The target is an AdoMet activation domain-containing protein from Bacillota; the sequence shown may be one domain of it.

Target sequence: MDKKEILRYMRTKSSVNDERLLAMIDSAMAEINRVCEPKSLYRIFDCEVTDTALKIENFVFESRRLAKNLAGCRRVAVLAATVGVNGDMLLRKYAADGAMLLIMQASLASKIEEVCDALQAQIETKENVKTRQRYSPGYFDLAITEQKKIFKLMDITKRCGITLSDTCQMIPTKSVTAFAGIEPPTEETDEH

The starting binder is a minibinder of 64 residues.

Starting binder sequence: SLGKALIAVVTKKDPEAGKKLKKNHESYVKTGKYDEKEVLSIIKFWAEKLGLTVEFLMALFHNQ

The predicted pose of the binder on its target:
């Protein structure tokens, strides 16, 4: 189960308890939107996708699952996004309030997904392309240490204020890097 | 993960319940299986205590 399942659940229930919970989430989202200043960045790269790896410039990302996700792609978007340091501040603000801490954790997870979805929509519009579902370092067989290569491909620290620790953890904590494959053109898109 | 956040909140107030949730979450992540009766019992109690829903806390628990 992933963050998308949590988000869908949080928004579709209509019982009295669910309505109270949705109101708490709405309040948390309003505070996030008021306090946080998300940042994002993308760049499109030509790529070679084998059965086992993604190749961008001189970098090789070993992962069979990533390679499967990107099968047939000749270009890939590399993206980075963050809710920003004020997301971490909100977690500290509610650290002693277990219910609100859990609500804020879920709401910040929803927010970073929203920021990434908006970035992908922006890519699709500006580049006139379709993109695939995001795939991030640390997921299945793509090692978290591959994060270092992504930070070399783009100046994520300068552009988004995200730093990468020696253990490949991102600061601020609600930050994402990902690959989004660009669908190659298809001749079936114009069926008349 | 949101499952780890849930475990941390419970552990702070009840280390034994937190330990049980952690063991079950690790089993769930590794195998897709866990002691459903034990987890549901803990989650029912903490949903009441936190003023949240069982369904919301179960969704957090299932988050990997």
């Amino acid at each position: 189960m992933d963050k998308k399942e949590i988000l869908r659940y949080m928004r579709t229930k209509s019982s009295v308890n669910d309505e109270r919970l949705l109101a708490m989430i709405d309040s948390a989202m309003a505070e996030i939107n008021r306090v946080c200043e998300p940042k994002s960045l993308y760049r499109i790269f030509d790529c070679e996708v084998t059965d086992t790896a993604l190749k961008i410039e001189n970098f090789v990302f070993e992962s069979r699952r990533l390679a499967k996700n990107l099968a047939g792609c000749r270009r890939v978007a590399v993206l980075a996004a963050t809710v920003g340091v004020n997301g971490d501040m909100l977690l500290r603000k509610y650290a002693a309030d277990g219910a609100m801490l859990l609500i804020m954790q879920a709401s910040l997870a929803s927010k970073i997904e929203e920021v990434c979805d908006a970035l992908q929509a922006q890519i699709e519009t500006k580049e006139n392309v379709k993109t695939r579902q995001r795939y991030s370092p640390g997921y299945f067989d793509l090692a978290i240490t591959e994060q270092k290569k992504i930070f070399k491909l783009m100046d994520i620290t300068k552009r988004c204020g995200i730093t990468l620790s020696d253990t490949c953890q991102m600061i601020p904590t609600k930050s994402v890097t990902a690959f989004a494959g660009i669908e190659p053109p298809t001749e079936e898109t114009d069926e008349h | 993960s949101l499952g780890k956040a849930l475990i941390a909140v419970v552990t702070k107030k009840d280390p034994e319940a937190g330990k049980k949730l952690k063991k079950n979450h690790e089993s769930y992540v590794k195998t897709g299986k866990y002691d459903e009766k034990e987890v549901l019992s803990i989650i029912k109690f903490w949903a009441e205590k936190l003023g949240l829903t069982v369904e919301f806390l179960m969704a957090l628990f299932h988050n990997q």

Every structure and every outcome described here was computed by a model, and none has been checked at the bench.

The first variant carried a single swap in the binder's fourth helix, Phe56Tyr. Its predicted affinity fell far below that of the starting design, which remained the current lead. Phe56 had rested against the target's Met10, Leu21, Ile103 and Ala106, a greasy group of side chains. Tyr56 could not be placed reliably in the model. Tyrosine keeps the aromatic ring but adds a polar hydroxyl, which probably suits such oily surroundings poorly.

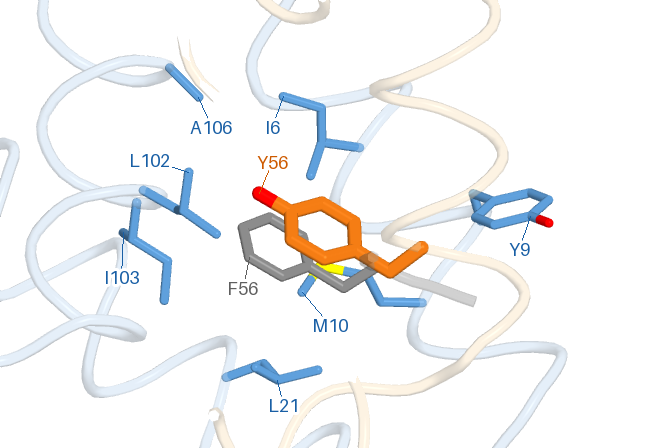
Phe56Tyr near the target's Met10, Leu21, Ile103 and Ala106, with the old side chain in gray, the new one in orange and the target's residues in blue. Each close-up shows one of several predicted models, with close polar atoms joined by dashes; a bond that most other predictions lack is treated as absent in the text.

The next variant changed the neighboring residue on helix 4, Glu55Asp. It scored above the starting design and became the current lead. Glu55 had lain against the target's Tyr9, whereas Asp55 formed a salt bridge with the target's Lys13. Both side chains are acidic, but aspartate is shorter, and that length may have suited the pairing with a positively charged lysine better. Binder Phe56, itself unchanged, also gained contact with the target's Leu102.

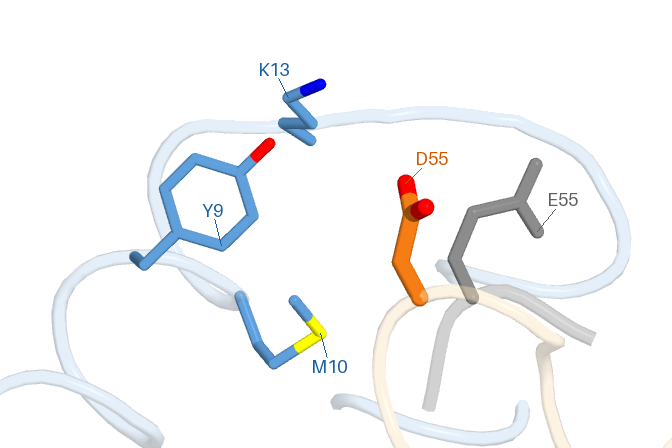
Glu55Asp beside the target's Tyr9, Met10 and Lys13.

Three swaps came together in the variant Leu2Asp/Gly51Phe/Phe56Leu, in helix 1, a loop and helix 4. The modelled interaction was much weaker than the current lead's, so none of them was kept. In the lead, Leu2 touched the target's Gln105, Ala106 and Ala109; Gly51 used its backbone to hydrogen-bond the target's Arg20; and Phe56 met Ile6, Met10, Leu21, Leu102, Ile103 and Ala106. None of the three replacements could be positioned with confidence. A charged aspartate in place of an oily leucine is a plausible liability, but the combination doesn't show which swap did the harm.

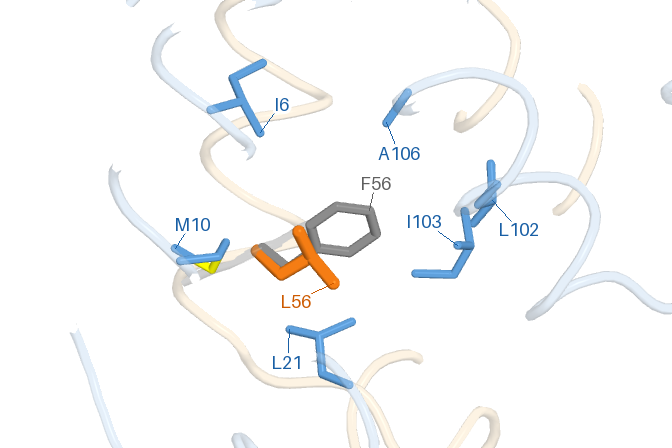
Phe56Leu, from the triple variant laid onto the earlier design's pose, near the target's Ile6, Met10, Leu21, Leu102, Ile103 and Ala106.

Position 55 came up again with Asp55Val, on its own. The swap was computed to be strongly unfavorable, and Asp55 stayed in the lead. Asp55 had paired with the target's Lys13; Val55 kept no lasting contact with the target. Valine carries no charge, so it can't replace a salt bridge, which probably accounts for part of the loss. Binder residues Phe56 and Ala59 also lost their contacts with the target's Ile6.

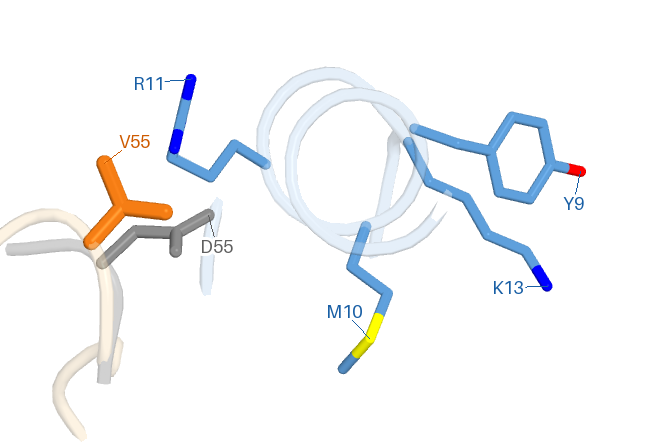
Asp55Val near the target's Tyr9, Met10, Arg11 and Lys13.

Phe56Tyr was then tried in the current lead, where residue 55 was now aspartate. Predicted affinity again fell by a large margin, and phenylalanine was retained. This time the tyrosine could be placed, but it touched only the target's Leu21 and Ile103, where Phe56 had reached six residues. Binder Leu2 also lost its contact with Ala109. As before, the added hydroxyl is the likely problem in a mostly nonpolar setting.

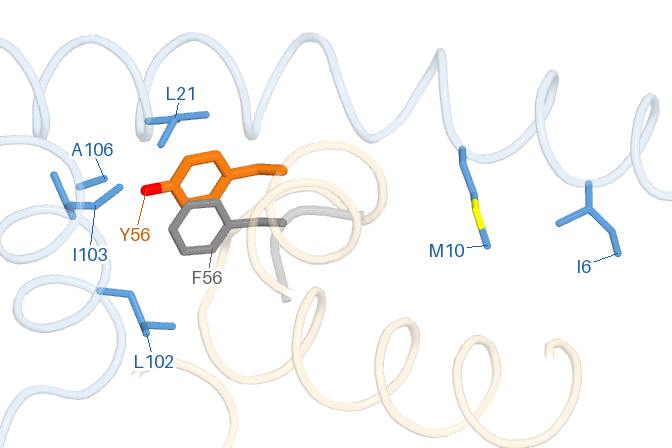
Phe56Tyr in the Asp55 background, near the target's Ile6, Met10, Leu21, Leu102, Ile103 and Ala106.

Another triple variant, Leu50Glu/Leu52Ala/Asp55Glu, altered helix 3, the loop after it and helix 4. It scored far below the current lead, which was left unchanged. Leu50 had rested on the target's Gly98 and Ala99, Leu52 on Met24, Ala99 and Ile103, and Asp55 had held its salt bridge to Lys13. The model gave no dependable position for any of the replacements. The set put a charge at 50, removed bulk at 52 and restored the starting glutamate at 55; their separate costs can't be told apart.

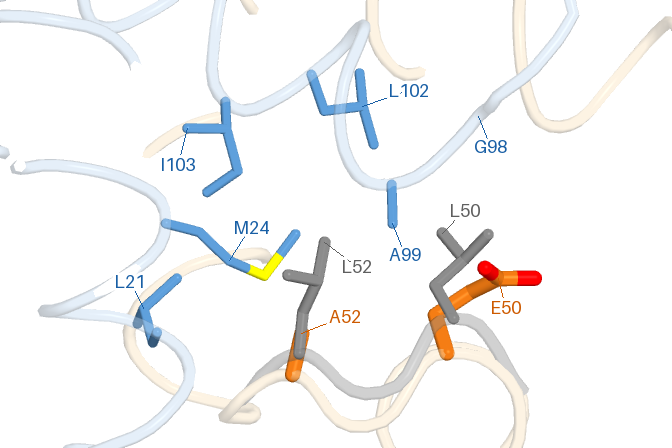
Leu50Glu and Leu52Ala, laid onto the earlier design's pose, near the target's Met24, Gly98, Ala99 and Ile103.

Leu52Glu tested the loop position by itself. The modelled interaction became much weaker, so Leu52 was kept. In the lead this leucine sat among Met24, Ala99 and Ile103 of the target, and Glu52 could not be placed with confidence. Putting a negative charge where an oily side chain had met nonpolar neighbors is the probable cause.

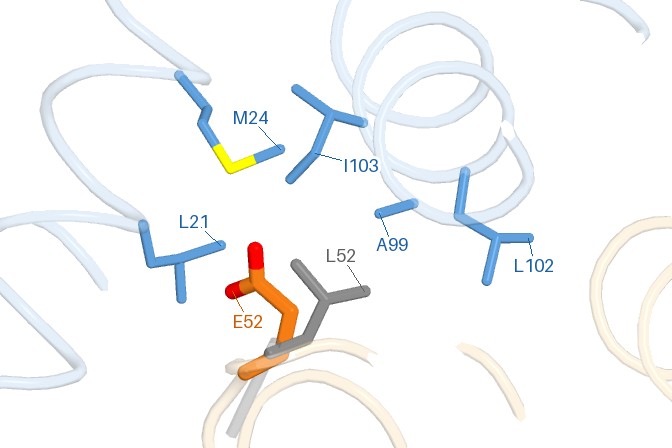
Leu52Glu, laid onto the earlier design's pose, near the target's Leu21, Met24, Ala99, Leu102 and Ile103.

The variant Leu2Val/Ala59Gly trimmed one side chain in helix 1 and another in helix 4. It fell far below the current lead in predicted affinity, and neither swap went forward. Leu2 had touched Gln105, Ala106 and Ala109, but Val2 kept only Gln105. Ala59 had rested on Ile6, and Gly59 held no lasting contact. The binder's whole pose moved, and the Gly51 hydrogen bond to Arg20, the Asp55 salt bridge to Lys13 and the contact between Phe56 and Ile6 all disappeared. Both swaps removed nonpolar bulk, so either or both could have contributed.

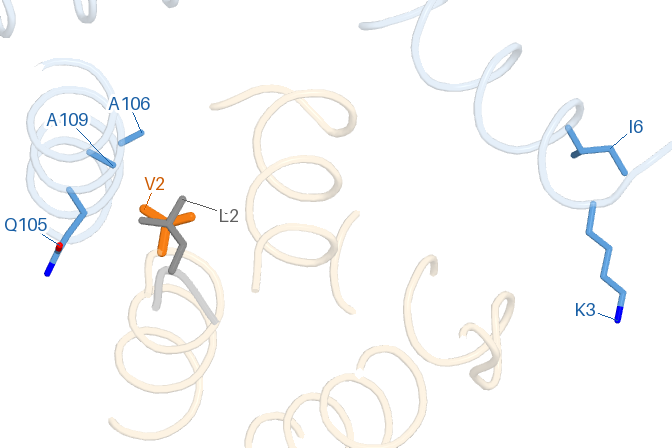
Leu2Val, from the double variant, near the target's Lys3, Ile6, Gln105, Ala106 and Ala109.

Leu2Val was next made alone. It too was computed to be strongly unfavorable, and Leu2 stayed. Val2 kept Gln105 and Ala106 but lost Ala109. Elsewhere, Leu52 lost Met24, Phe56 lost Ile6, and the salt bridge from Asp55 to Lys13 was gone. The smaller side chain probably fills its place less well. This result shows that Leu2Val is costly without Ala59Gly, though it leaves the effect of Ala59Gly itself open.

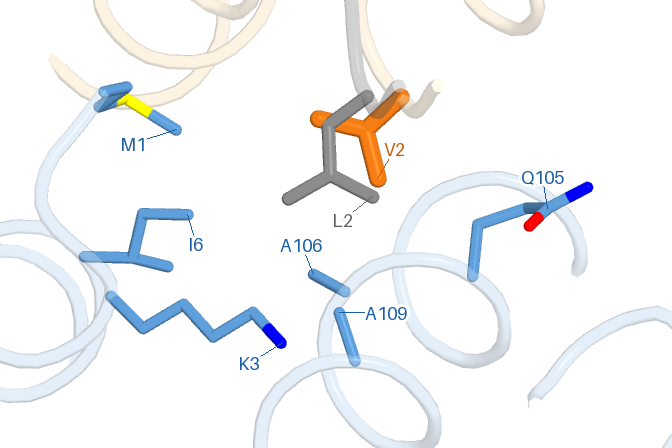
Leu2Val as a single swap, near the target's Met1, Lys3, Ile6, Gln105, Ala106 and Ala109.

Leu2Phe went the other way in size at the same helix 1 position. Predicted affinity again dropped far below the current lead's, and leucine was kept. Leu2 had contacts with Gln105, Ala106 and Ala109, while the model could not settle Phe2. Phenylalanine is just as nonpolar but larger, so size, not greasiness, is the likelier difficulty.

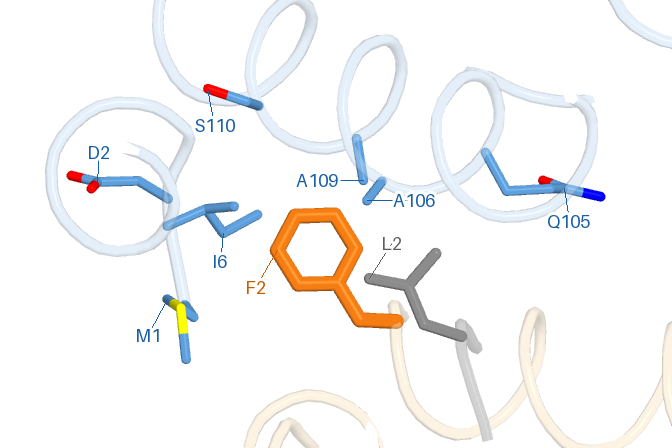
Leu2Phe near the target's Met1, Ile6, Gln105, Ala106 and Ala109.

Ala5Leu/Leu6Lys/Phe56Arg combined two helix 1 swaps with one in helix 4. The variant scored far below the current lead, and all three were dropped. Ala5 had touched Gln105, Leu6 had touched Leu102, and Phe56 had its broad set of largely nonpolar neighbors. No replacement had a trustworthy placement. Two of the swaps brought positive charge to positions that had faced oily residues, a plausible reason for the loss, although the individual effects remain mixed together.

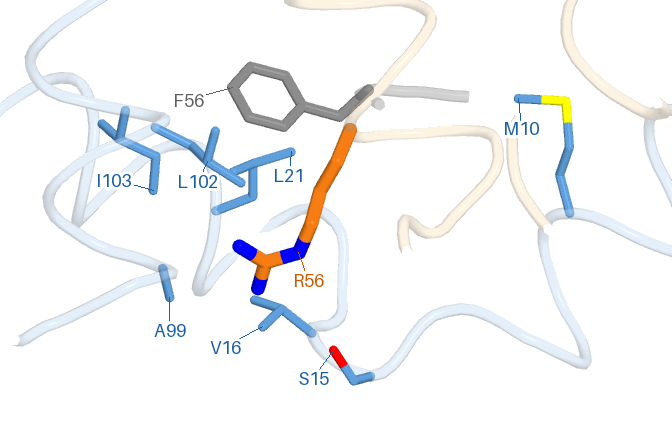
Phe56Arg, from the triple variant, near the target's Met10, Leu21, Ala99, Leu102 and Ile103.

Ile7Val/Lys33Asn changed a residue in helix 1 and another in a loop. This variant scored above the current lead and took its place, with both swaps carried forward. Neither residue had a lasting contact with the target before or after the change. The contacts therefore don't explain the gain, and it can't be assigned to one swap.

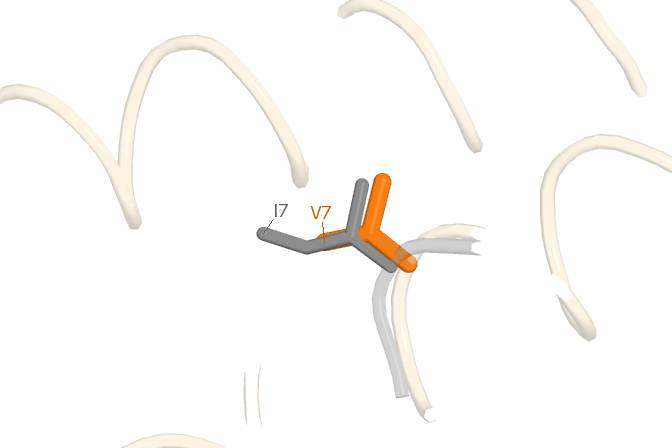
Ile7Val in helix 1, with no target residue close enough to be drawn.

Lys13Leu/Phe45Val also lay away from the target, at binder positions in helices 1 and 3. The modelled interaction was much weaker than the current lead's, and neither swap was adopted. The old and new residues alike lacked lasting target contacts. The one recorded loss was between binder Ala59 and the target's Ile6, which is too little to explain so large a fall.

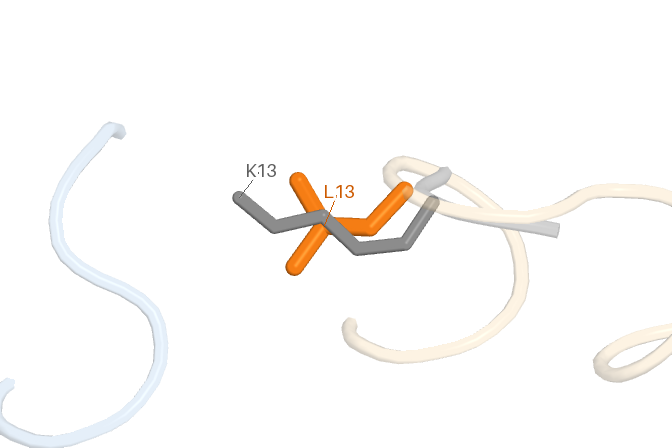
Binder Lys13Leu in helix 1, with no target residue close enough to be drawn.

The variant Ala5Phe/Phe45Val/Glu48Lys joined one swap in helix 1 to two in helix 3. Its predicted affinity rose above that of the current lead, and all three were carried forward. Phe5 rested on the target's Gln105, as Ala5 had. Residues 45 and 48 had no lasting target contact before or after. The larger Phe5 may cover more of Gln105, but the gain belongs to the set. Phe45Val had also appeared in the preceding, losing pair, so its effect may depend on its companions.

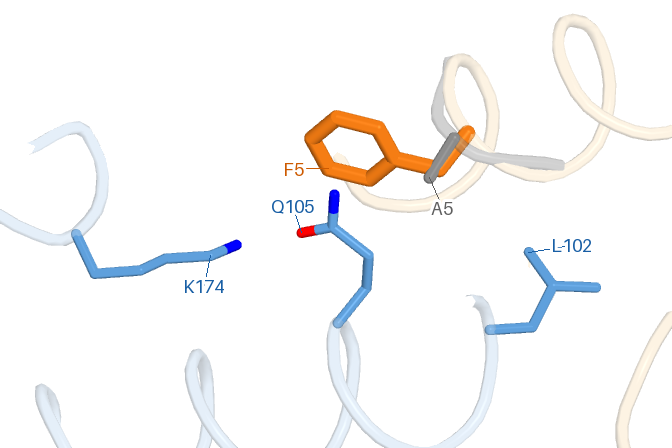
Ala5Phe near the target's Leu102, Gln105 and Lys174.

Phe5Gln/Leu57Val followed, in helices 1 and 4. It scored below the current lead, by a clear but less drastic margin than many earlier losses, and the lead was retained. Gln5 still touched Gln105 and added a hydrogen bond to it. Val57 lost the slight contact that Leu57 had made with Leu102. Leu2 also lost Ala109, and Val9 lost Gly98. The new polar bond evidently did not offset the variant's other changes, but the two swaps can't be judged separately.

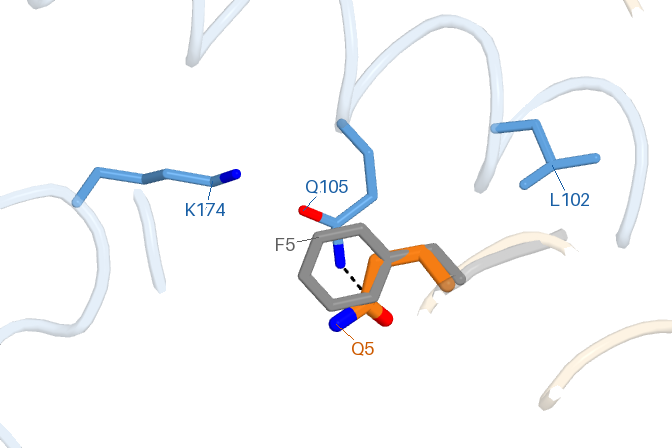
Phe5Gln near the target's Leu102, Gln105 and Lys174.

Leu2Trp/Leu6Met/Leu50Met replaced three leucines, two in helix 1 and one in helix 3. The variant was computed to be strongly unfavorable, and the lead kept all three leucines. Leu2 had touched Gln105, Ala106 and Ala109; Leu6 had only grazed Leu102; and Leu50 had rested on Gly98 and Ala99. None of the new side chains could be placed with confidence. All three are nonpolar, so the change in shape and size is a likelier factor than polarity, with tryptophan's bulk one candidate.

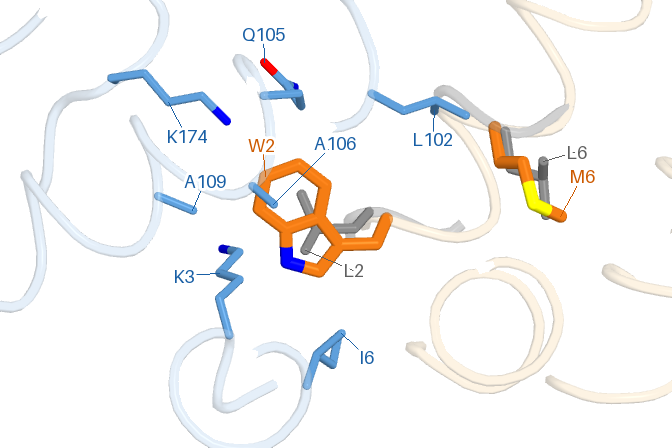
Leu2Trp and Leu6Met near the target's Ile6, Leu102, Gln105, Ala106 and Ala109.

The best design overall was therefore the one that carried Ala5Phe, Ile7Val, Lys33Asn, Phe45Val, Glu48Lys and Glu55Asp. It was predicted to bind far better than the starting design.

Final binder sequence: SLGKFLVAVVTKKDPEAGKKLKKNHESYVKTGNYDEKEVLSIIKVWAKKLGLTVDFLMALFHNQ

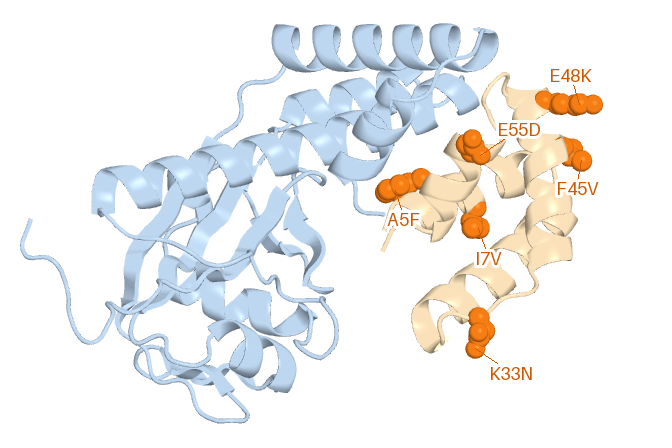
The whole final complex, with the target in pale blue, the binder in pale orange and the side chains that differ from the start as orange spheres.

The predictions favor a binder that presents a mostly nonpolar face with one well-placed acid. Position 56 is the clearest case: phenylalanine meets the target's Ile6, Met10, Leu21, Ile103 and Ala106, and tyrosine lost heavily in both backgrounds. Leucine and arginine there also appeared in losing variants, but alongside other swaps. Position 2 favors leucine, which touches Gln105, Ala106 and Ala109; valine and phenylalanine each failed alone, which suggests a narrow tolerance for size. At 52, leucine meets Met24, Ala99 and Ile103, and a lone glutamate was strongly disfavored.

Position 55 wants a negative charge, and aspartate, paired with Lys13, was preferred to glutamate; valine was much worse. At 50, leucine against Gly98 and Ala99 is the safer choice, though its replacements were tried only in company. Phenylalanine at 5 belonged to a winning set, so support for it is real but shared. Val9, Thr53, Leu60 and Asn63 also touch the target in the final model, with the Asn63 side chain hydrogen-bonding to the backbone of Met1, but they were never varied.

What the predictions advise against is polarity or charge within the greasy patch, and changes of size at position 2. Swaps far from the target deserve care as well: some accompanied gains and others a large loss, for reasons the contacts don't reveal.